Client: The target is an acyl-CoA thioesterase from Alphaproteobacteria.

Target sequence: MLTNTRVIRVQWGDCDPAGIVFYPRYFEWFDACSILLFEKATGMTKIRMLEKYHGAGLALLEARATFKVASQYGDDIEIETRVSEFRRSSFFMHHRVMKGDVLALEGFETRVWTTRDANDNNRMRSAPIPPEVRAGFDRA

Starting nanobody, numbered sequentially along the chain: EVQLVESGGGLVQAGGSLGLSCSASGLTETIKYMGWYRQAPGKQREFVARINDSGRPNYADTVKGRFTISRDNAKNTVYLQMNSLKPEDTAVYYCSSIFESQLSYWGQGTLVTVSS

The predicted pose of the binder on its target:
């Protein structure tokens, strides 16, 4: 199953007054990581995906995280992202945040493939994941 | 297509040294990080070392002081000099790259065996 790994050096602006990563930053990073994984799978940018798939979105239905080890200014963290399960229209993202060999945090997202309604350009609808998009995840 | 090719693996006696290299090809963008991970039989892949495009290295605690990572940006090649090798260093060593787009790629791996 396709994965992507992103390295983030924790900056001053990522931290709260206690000197550890302000927790919403992780969700911001997970969102970017999920987009990057789909870009890797399709070989196209998010903007090109929007054009090709008529406003296709990776709409978020649920996001949660399990916090194990705090990260601080100057830490290098790795975020490994994968799709843990595909359904017809929905899919589940799994993010592993590593500090060296230590699992610092796990992120989980439930997302659904959406596209613009054929008869109402202001409406988004869930839709089946295109077969060619789904096939992009079968690469090593 | 991005390809990473490791070389330099082999058999070495404990206390010895070995140099690994990895060349990247098929590039359409700048490589931000290059690095090394390793996987011993029956164990999870673990971080060894990483170096950014400015030459700033990071090491796993288990290899600090023994291993040195360096890179040649003009050749898109990363090196790992491994000194004072121990049997516990026996593993398949994988090259990795992370591009400025934050996409990551892996090599096929090269086997390092450290005999006592």

Consultant: Every structure and outcome here is a prediction, and none comes from a binding measurement.

Client: What happens with R56K and S101Y in the nanobody?

Consultant: The predicted effect is strongly negative. In the parent, R56 in CDR2 forms a salt bridge with target D76 and lies against the like-charged target R9, while S101 in CDR3 only grazes target L36. The variant has no reliable pose, and either edit could be responsible.

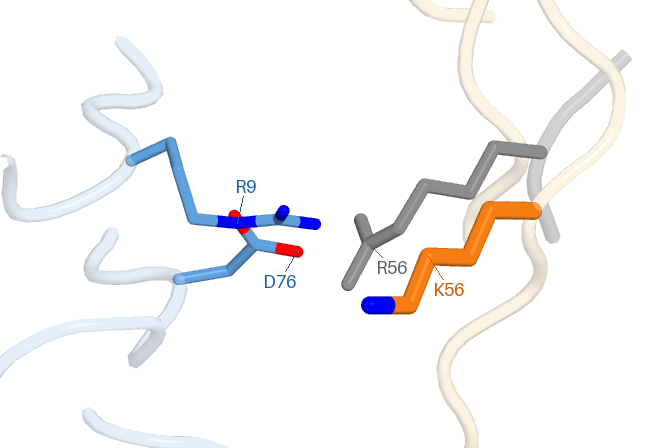
R56K is shown with the old side chain gray, the new one orange, and target R9 and D76 blue. The close-ups each come from a single predicted structure, whose polar contacts are dashed; a bond that most other predictions lack is treated as absent in the text.

Client: What about Q102N, in CDR3?

Consultant: That gives a predicted gain and becomes the parent. The shorter amide keeps the backbone hydrogen bond to target N4 and the packing against target R6 and L36, but drops a hydrogen bond to R6. The contacts alone do not explain the improvement.

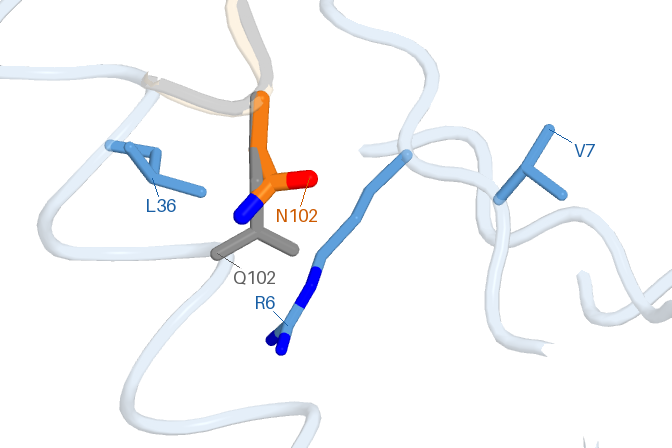
Q102N is shown with target R6, V7 and L36.

Client: And R50Q with I98L?

Consultant: A large predicted loss. The parent's R50, in CDR2, rests against target V7 and E78 and forms a salt bridge with E78; I98, in CDR3, covers target T5 and V7. Glutamine removes the charge and leucine moves the side-chain branch. Either might explain why the variant cannot be placed with confidence.

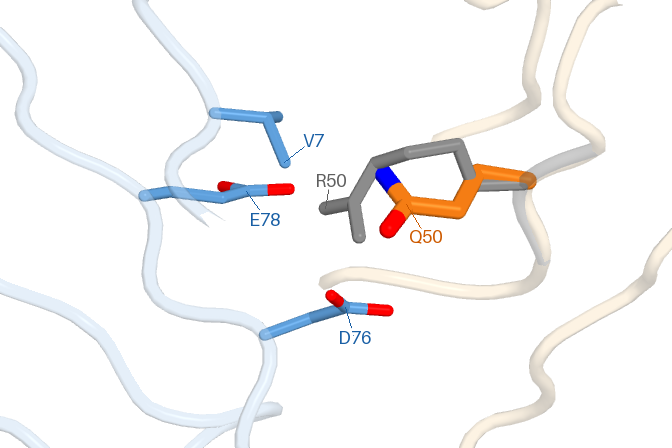
R50Q is overlaid on the parent's pose, with target V7, D76 and E78.

Client: How do Y33F and R56E fare?

Consultant: Their predicted effect is negative. In CDR1, F33 meets target V7 as tyrosine does. E56 gains a salt bridge to target R9 but gives up the one to target D76 and the packing against R9. That may be a poor trade, though the missing tyrosine hydroxyl could also matter.

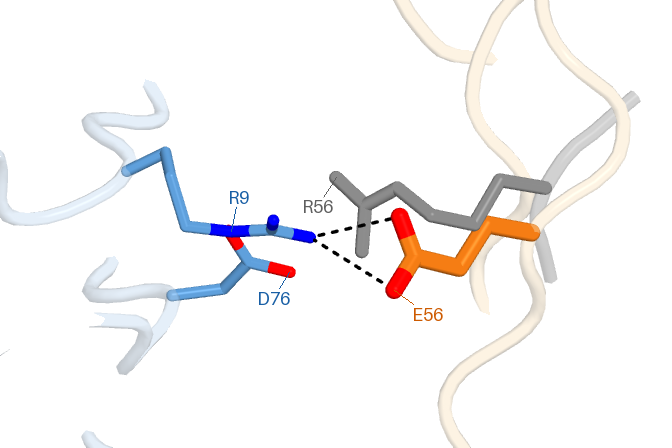
R56E is shown with target R9 and D76.

Client: What do R50W and S104I do?

Consultant: They bring a large predicted loss, with no dependable pose. The parent's S104, in CDR3, hydrogen-bonds through its backbone to target N4 and K40, and through its hydroxyl to target N4 and the T5 backbone. Isoleucine lacks that hydroxyl, and tryptophan cannot replace the salt bridge to target E78, so both edits are suspects.

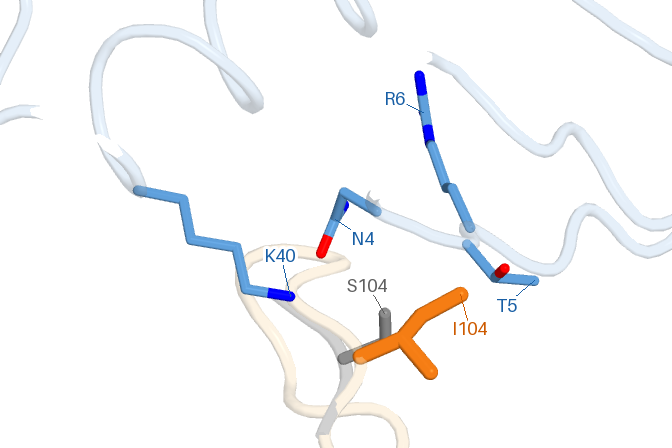
S104I is overlaid on the parent's pose, with target N4, T5, R6 and K40.

Client: How about Y33I with I98E?

Consultant: The predicted effect is negative. I33 still touches target V7. E98 lies against target R6 and V7 and hydrogen-bonds to the V7 backbone, but binder positions 98 and 104 both lose their packing against target T5. A charge may sit poorly beside valine, although losing the ring at 33 could contribute.

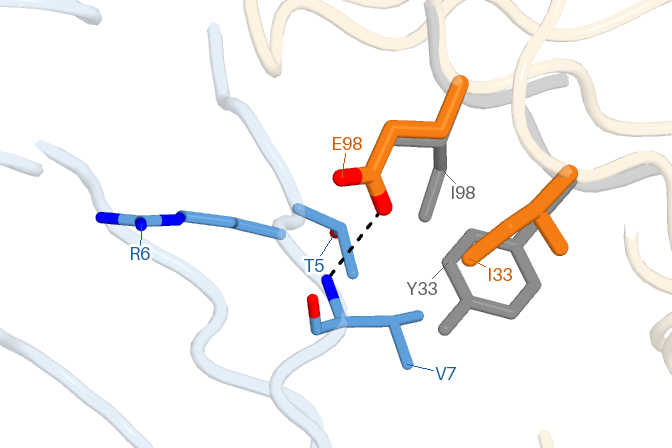
I98E and Y33I are shown with target T5, R6 and V7.

Client: And S101Y alone?

Consultant: A large predicted loss. Serine only brushes target L36, yet tyrosine leaves no convincing pose; perhaps the loop cannot accommodate the ring without changing shape. This edit could account for the earlier loss alongside R56K, whose own effect remains unknown.

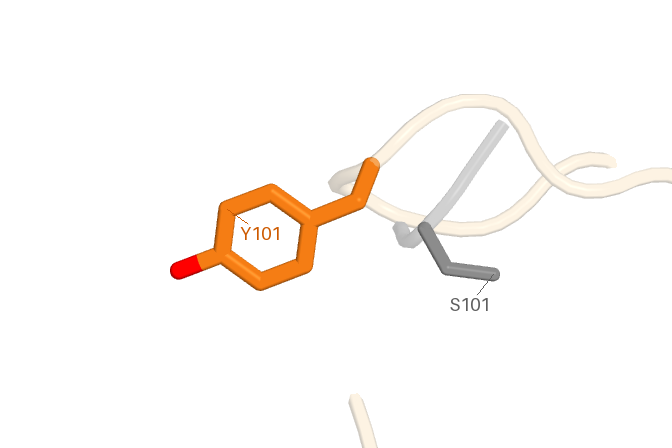
S101Y is shown with no target residue near enough to draw.

Client: What comes of N58R and S104E?

Consultant: The predicted effect is strongly negative, and the variant's placement is uncertain. The parent's N58, in CDR2, hydrogen-bonds to target D76, while S104 sits against target T5. Both edits put long, charged side chains in place of short, neutral ones, and glutamate cannot donate a hydrogen bond as serine can.

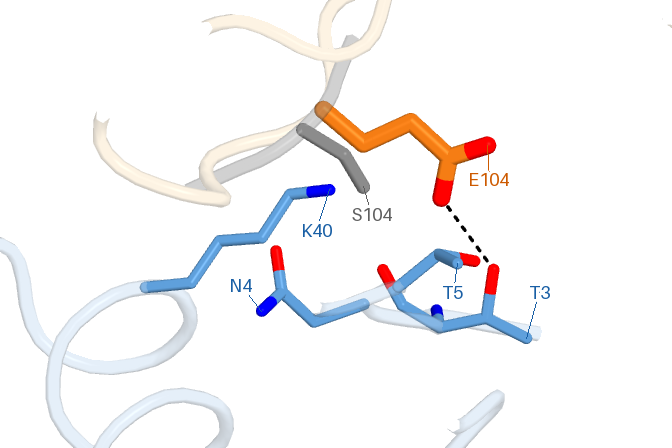
S104E is shown with target T3, N4, T5 and K40.

Client: What about I98V with S104A?

Consultant: This pair gives a large predicted loss and no trustworthy pose. Valine trims a carbon from the side chain covering target T5 and V7, and alanine removes the hydroxyl that bonds to target N4 and T5. The fit along this strand seems sensitive to small deletions, though their effects cannot be separated.

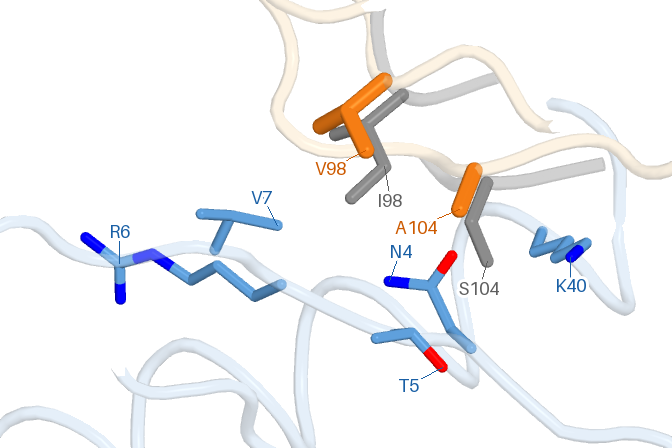
S104A and I98V are shown with target N4, T5, R6, V7 and K40.

Client: And R50H with L103E?

Consultant: The predicted loss is large, with no reliable arrangement of the complex. Histidine is shorter than arginine and mostly neutral, so probably a poorer partner for target E78. The parent's L103, in CDR3, leans on the target's helical residues L36 and K40, and glutamate would put a charge into that largely nonpolar contact.

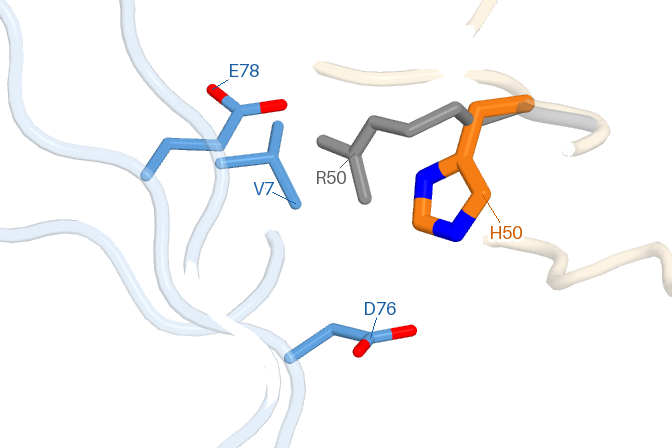
R50H is overlaid on the parent's pose, with target V7, D76 and E78.

Client: How do N58R and N102D fare together?

Consultant: The predicted effect is about neutral, so the parent stays. R58 forms a salt bridge with target D76 but approaches the positive target R9. D102 forms one with target R6 but loses contact with target L36. Benefits and costs may cancel. Since N58R is tolerated here, S104E looks the likelier cause of their earlier joint loss.

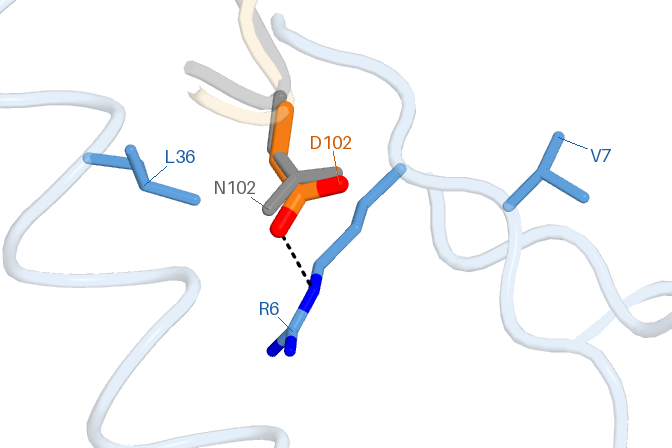
N102D is shown with target R6, V7 and L36.

Client: What happens with R50K and I98T?

Consultant: A large predicted loss, without a credible pose. Lysine keeps the charge facing target E78 but lacks arginine's reach and flat, hydrogen-bonding tip. Threonine makes the contact with target V7 smaller and more polar. Every variant that edits R50 also carries another edit, so arginine's importance remains an inference.

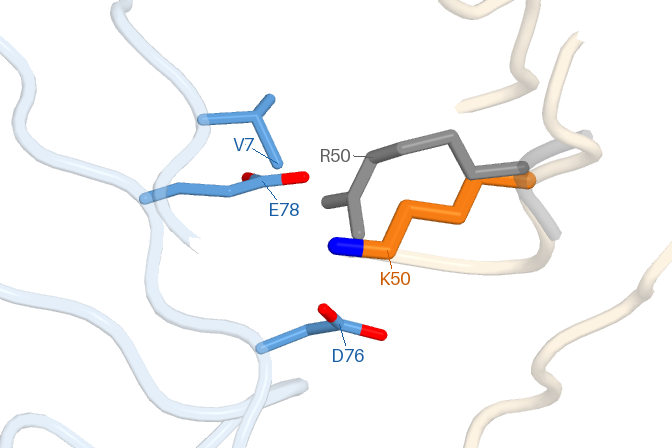
R50K is shown with target V7, D76 and E78.

Client: And S104F by itself?

Consultant: Its predicted effect is strongly negative, and this edit alone is enough to leave the pose unresolved. Phenylalanine cannot make serine's side-chain hydrogen bonds to target N4 and T5, and its bulk may also disrupt the backbone bonds nearby.

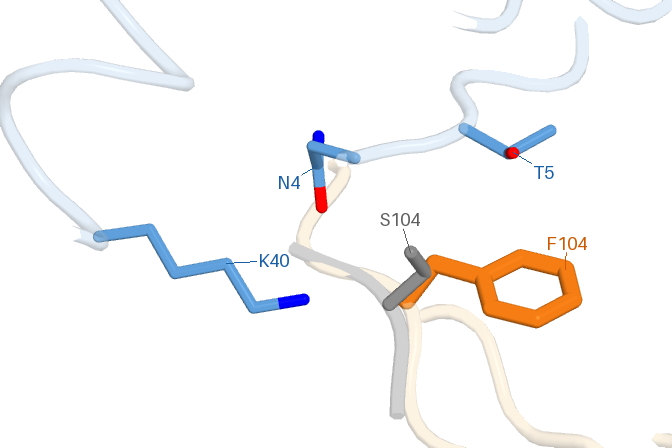
S104F is shown with target N4, T5 and K40.

Client: What does N102S do?

Consultant: It produces a predicted loss. Serine retains the backbone hydrogen bond to target N4 and still touches target R6 and L36, so the contacts offer no clear reason. Asparagine may simply fit better than either the smaller serine or the longer glutamine.

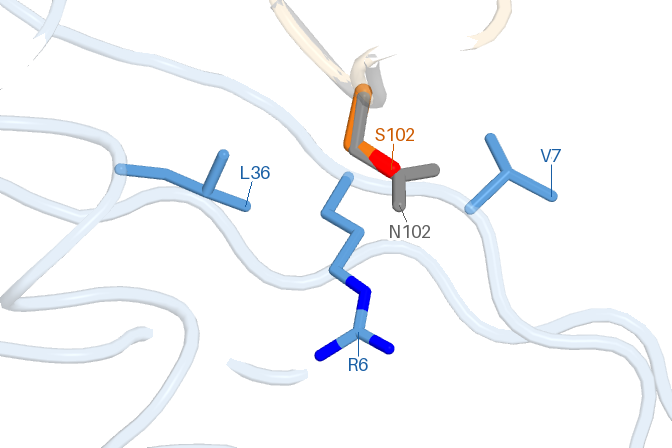
N102S is shown with target R6, V7 and L36.

Client: How about N52S with S104N?

Consultant: The predicted effect is positive, and both edits pass into the parent. Position 52, in CDR2, has no stable target contact before or after. N104 keeps the backbone bonds to target N4 and K40 and the contacts with target T5, while trading a side-chain hydrogen bond to N4 for one to K40. A compact, neutral, polar residue seems to suit this spot, though N52S may share the credit.

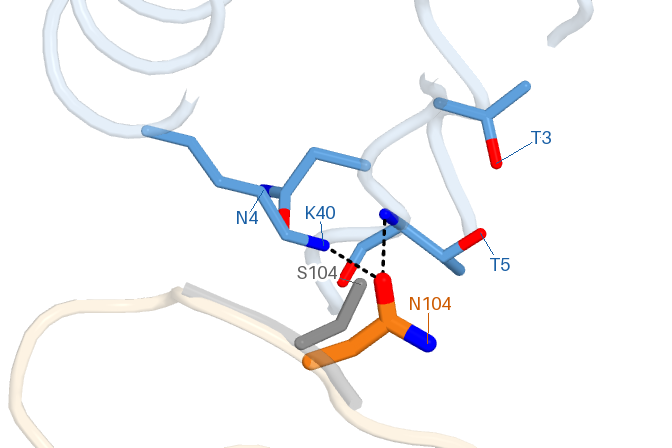
S104N is shown with target T3, N4, T5 and K40.

Client: What about S54D and P57T, both in CDR2?

Consultant: They yield a predicted gain, making this variant the parent. Neither position holds a lasting contact with the target before or after, although binder I98 now also touches target R6. Replacing proline might let the loop settle differently, but direct contacts at the edited positions do not explain the result.

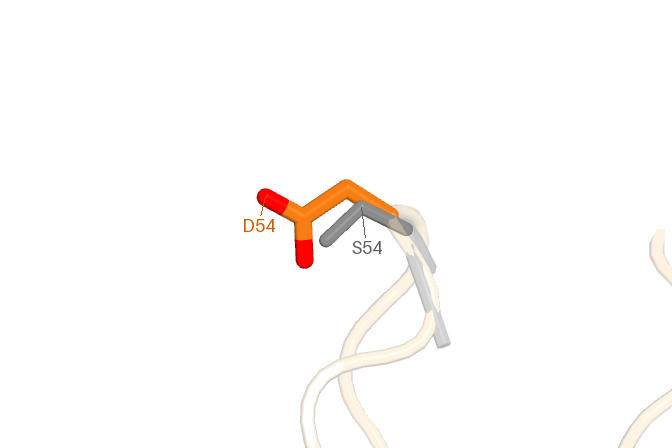
S54D is shown with no target residue near enough to draw.

Client: And N58K with I98Q?

Consultant: A large predicted loss. K58 hardly reaches target D76, losing asparagine's hydrogen bond and packing, and D76 switches its salt bridge from binder R56 to R50. Q98 still lies against target R6 and V7 and adds a hydrogen bond to the V7 backbone. The rearrangement around D76, the polar group beside V7, or both may be responsible.

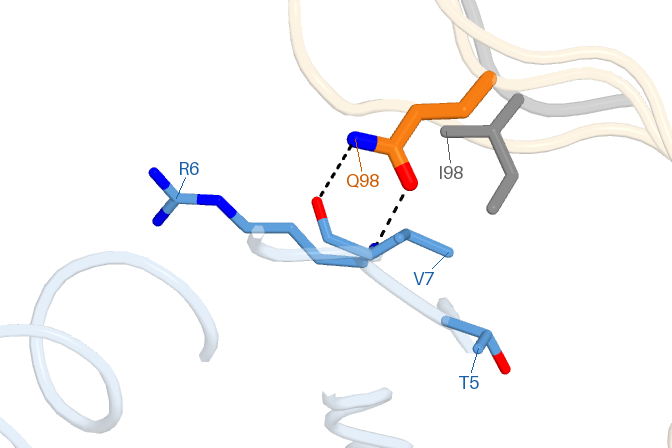
I98Q is shown with target T5, R6 and V7.

Client: Which design is best overall?

Consultant: The one carrying N52S, S54D, P57T, Q102N and S104N. It shows a large predicted gain over the start, with moderate confidence in the modelled interface.

Its sequence is: EVQLVESGGGLVQAGGSLGLSCSASGLTETIKYMGWYRQAPGKQREFVARISDDGRTNYADTVKGRFTISRDNAKNTVYLQMNSLKPEDTAVYYCSSIFESNLNYWGQGTLVTVSS

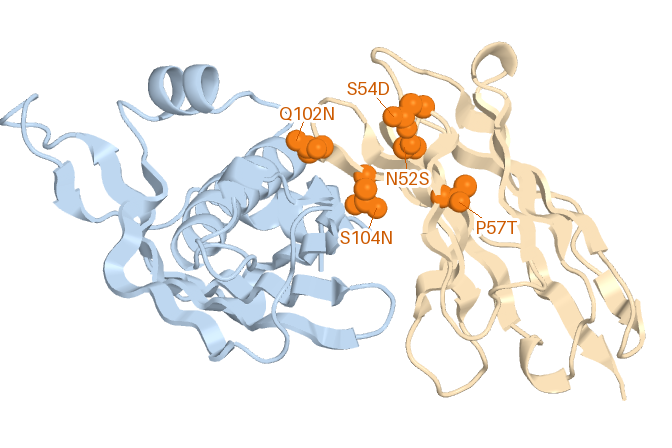
The final complex shows the target in pale blue, the binder in pale orange, and side chains that differ from the start as orange spheres.

Client: So what does this target want from a binder?

Consultant: The predictions favor nonpolar cover for target V7, supplied by binder Y33 and I98, and for target L36 and K40, supplied by L103. At the target's acidic D76 and E78, they favor arginines at binder positions 50 and 56, supported by N58. Most of these preferences rest on paired edits. In the binder's framework, Y37 hydrogen-bonds to target E78 and F47 meets target G100 and D101, though no variant tests either.

Along the target's strand from N4 to R6, the predictions favor compact polar residues that preserve the backbone hydrogen bonds: asparagine at binder position 102, and asparagine or serine at 104. They also favor D54 and T57 together in CDR2, away from direct contact.

The clearest things to avoid are tyrosine at binder position 101 and phenylalanine at 104, each a large predicted loss alone. Every variant that replaces R50 or I98, or makes 104 nonpolar or acidic, also shows a predicted loss, and an added salt bridge or hydrogen bond is no assurance of a predicted gain.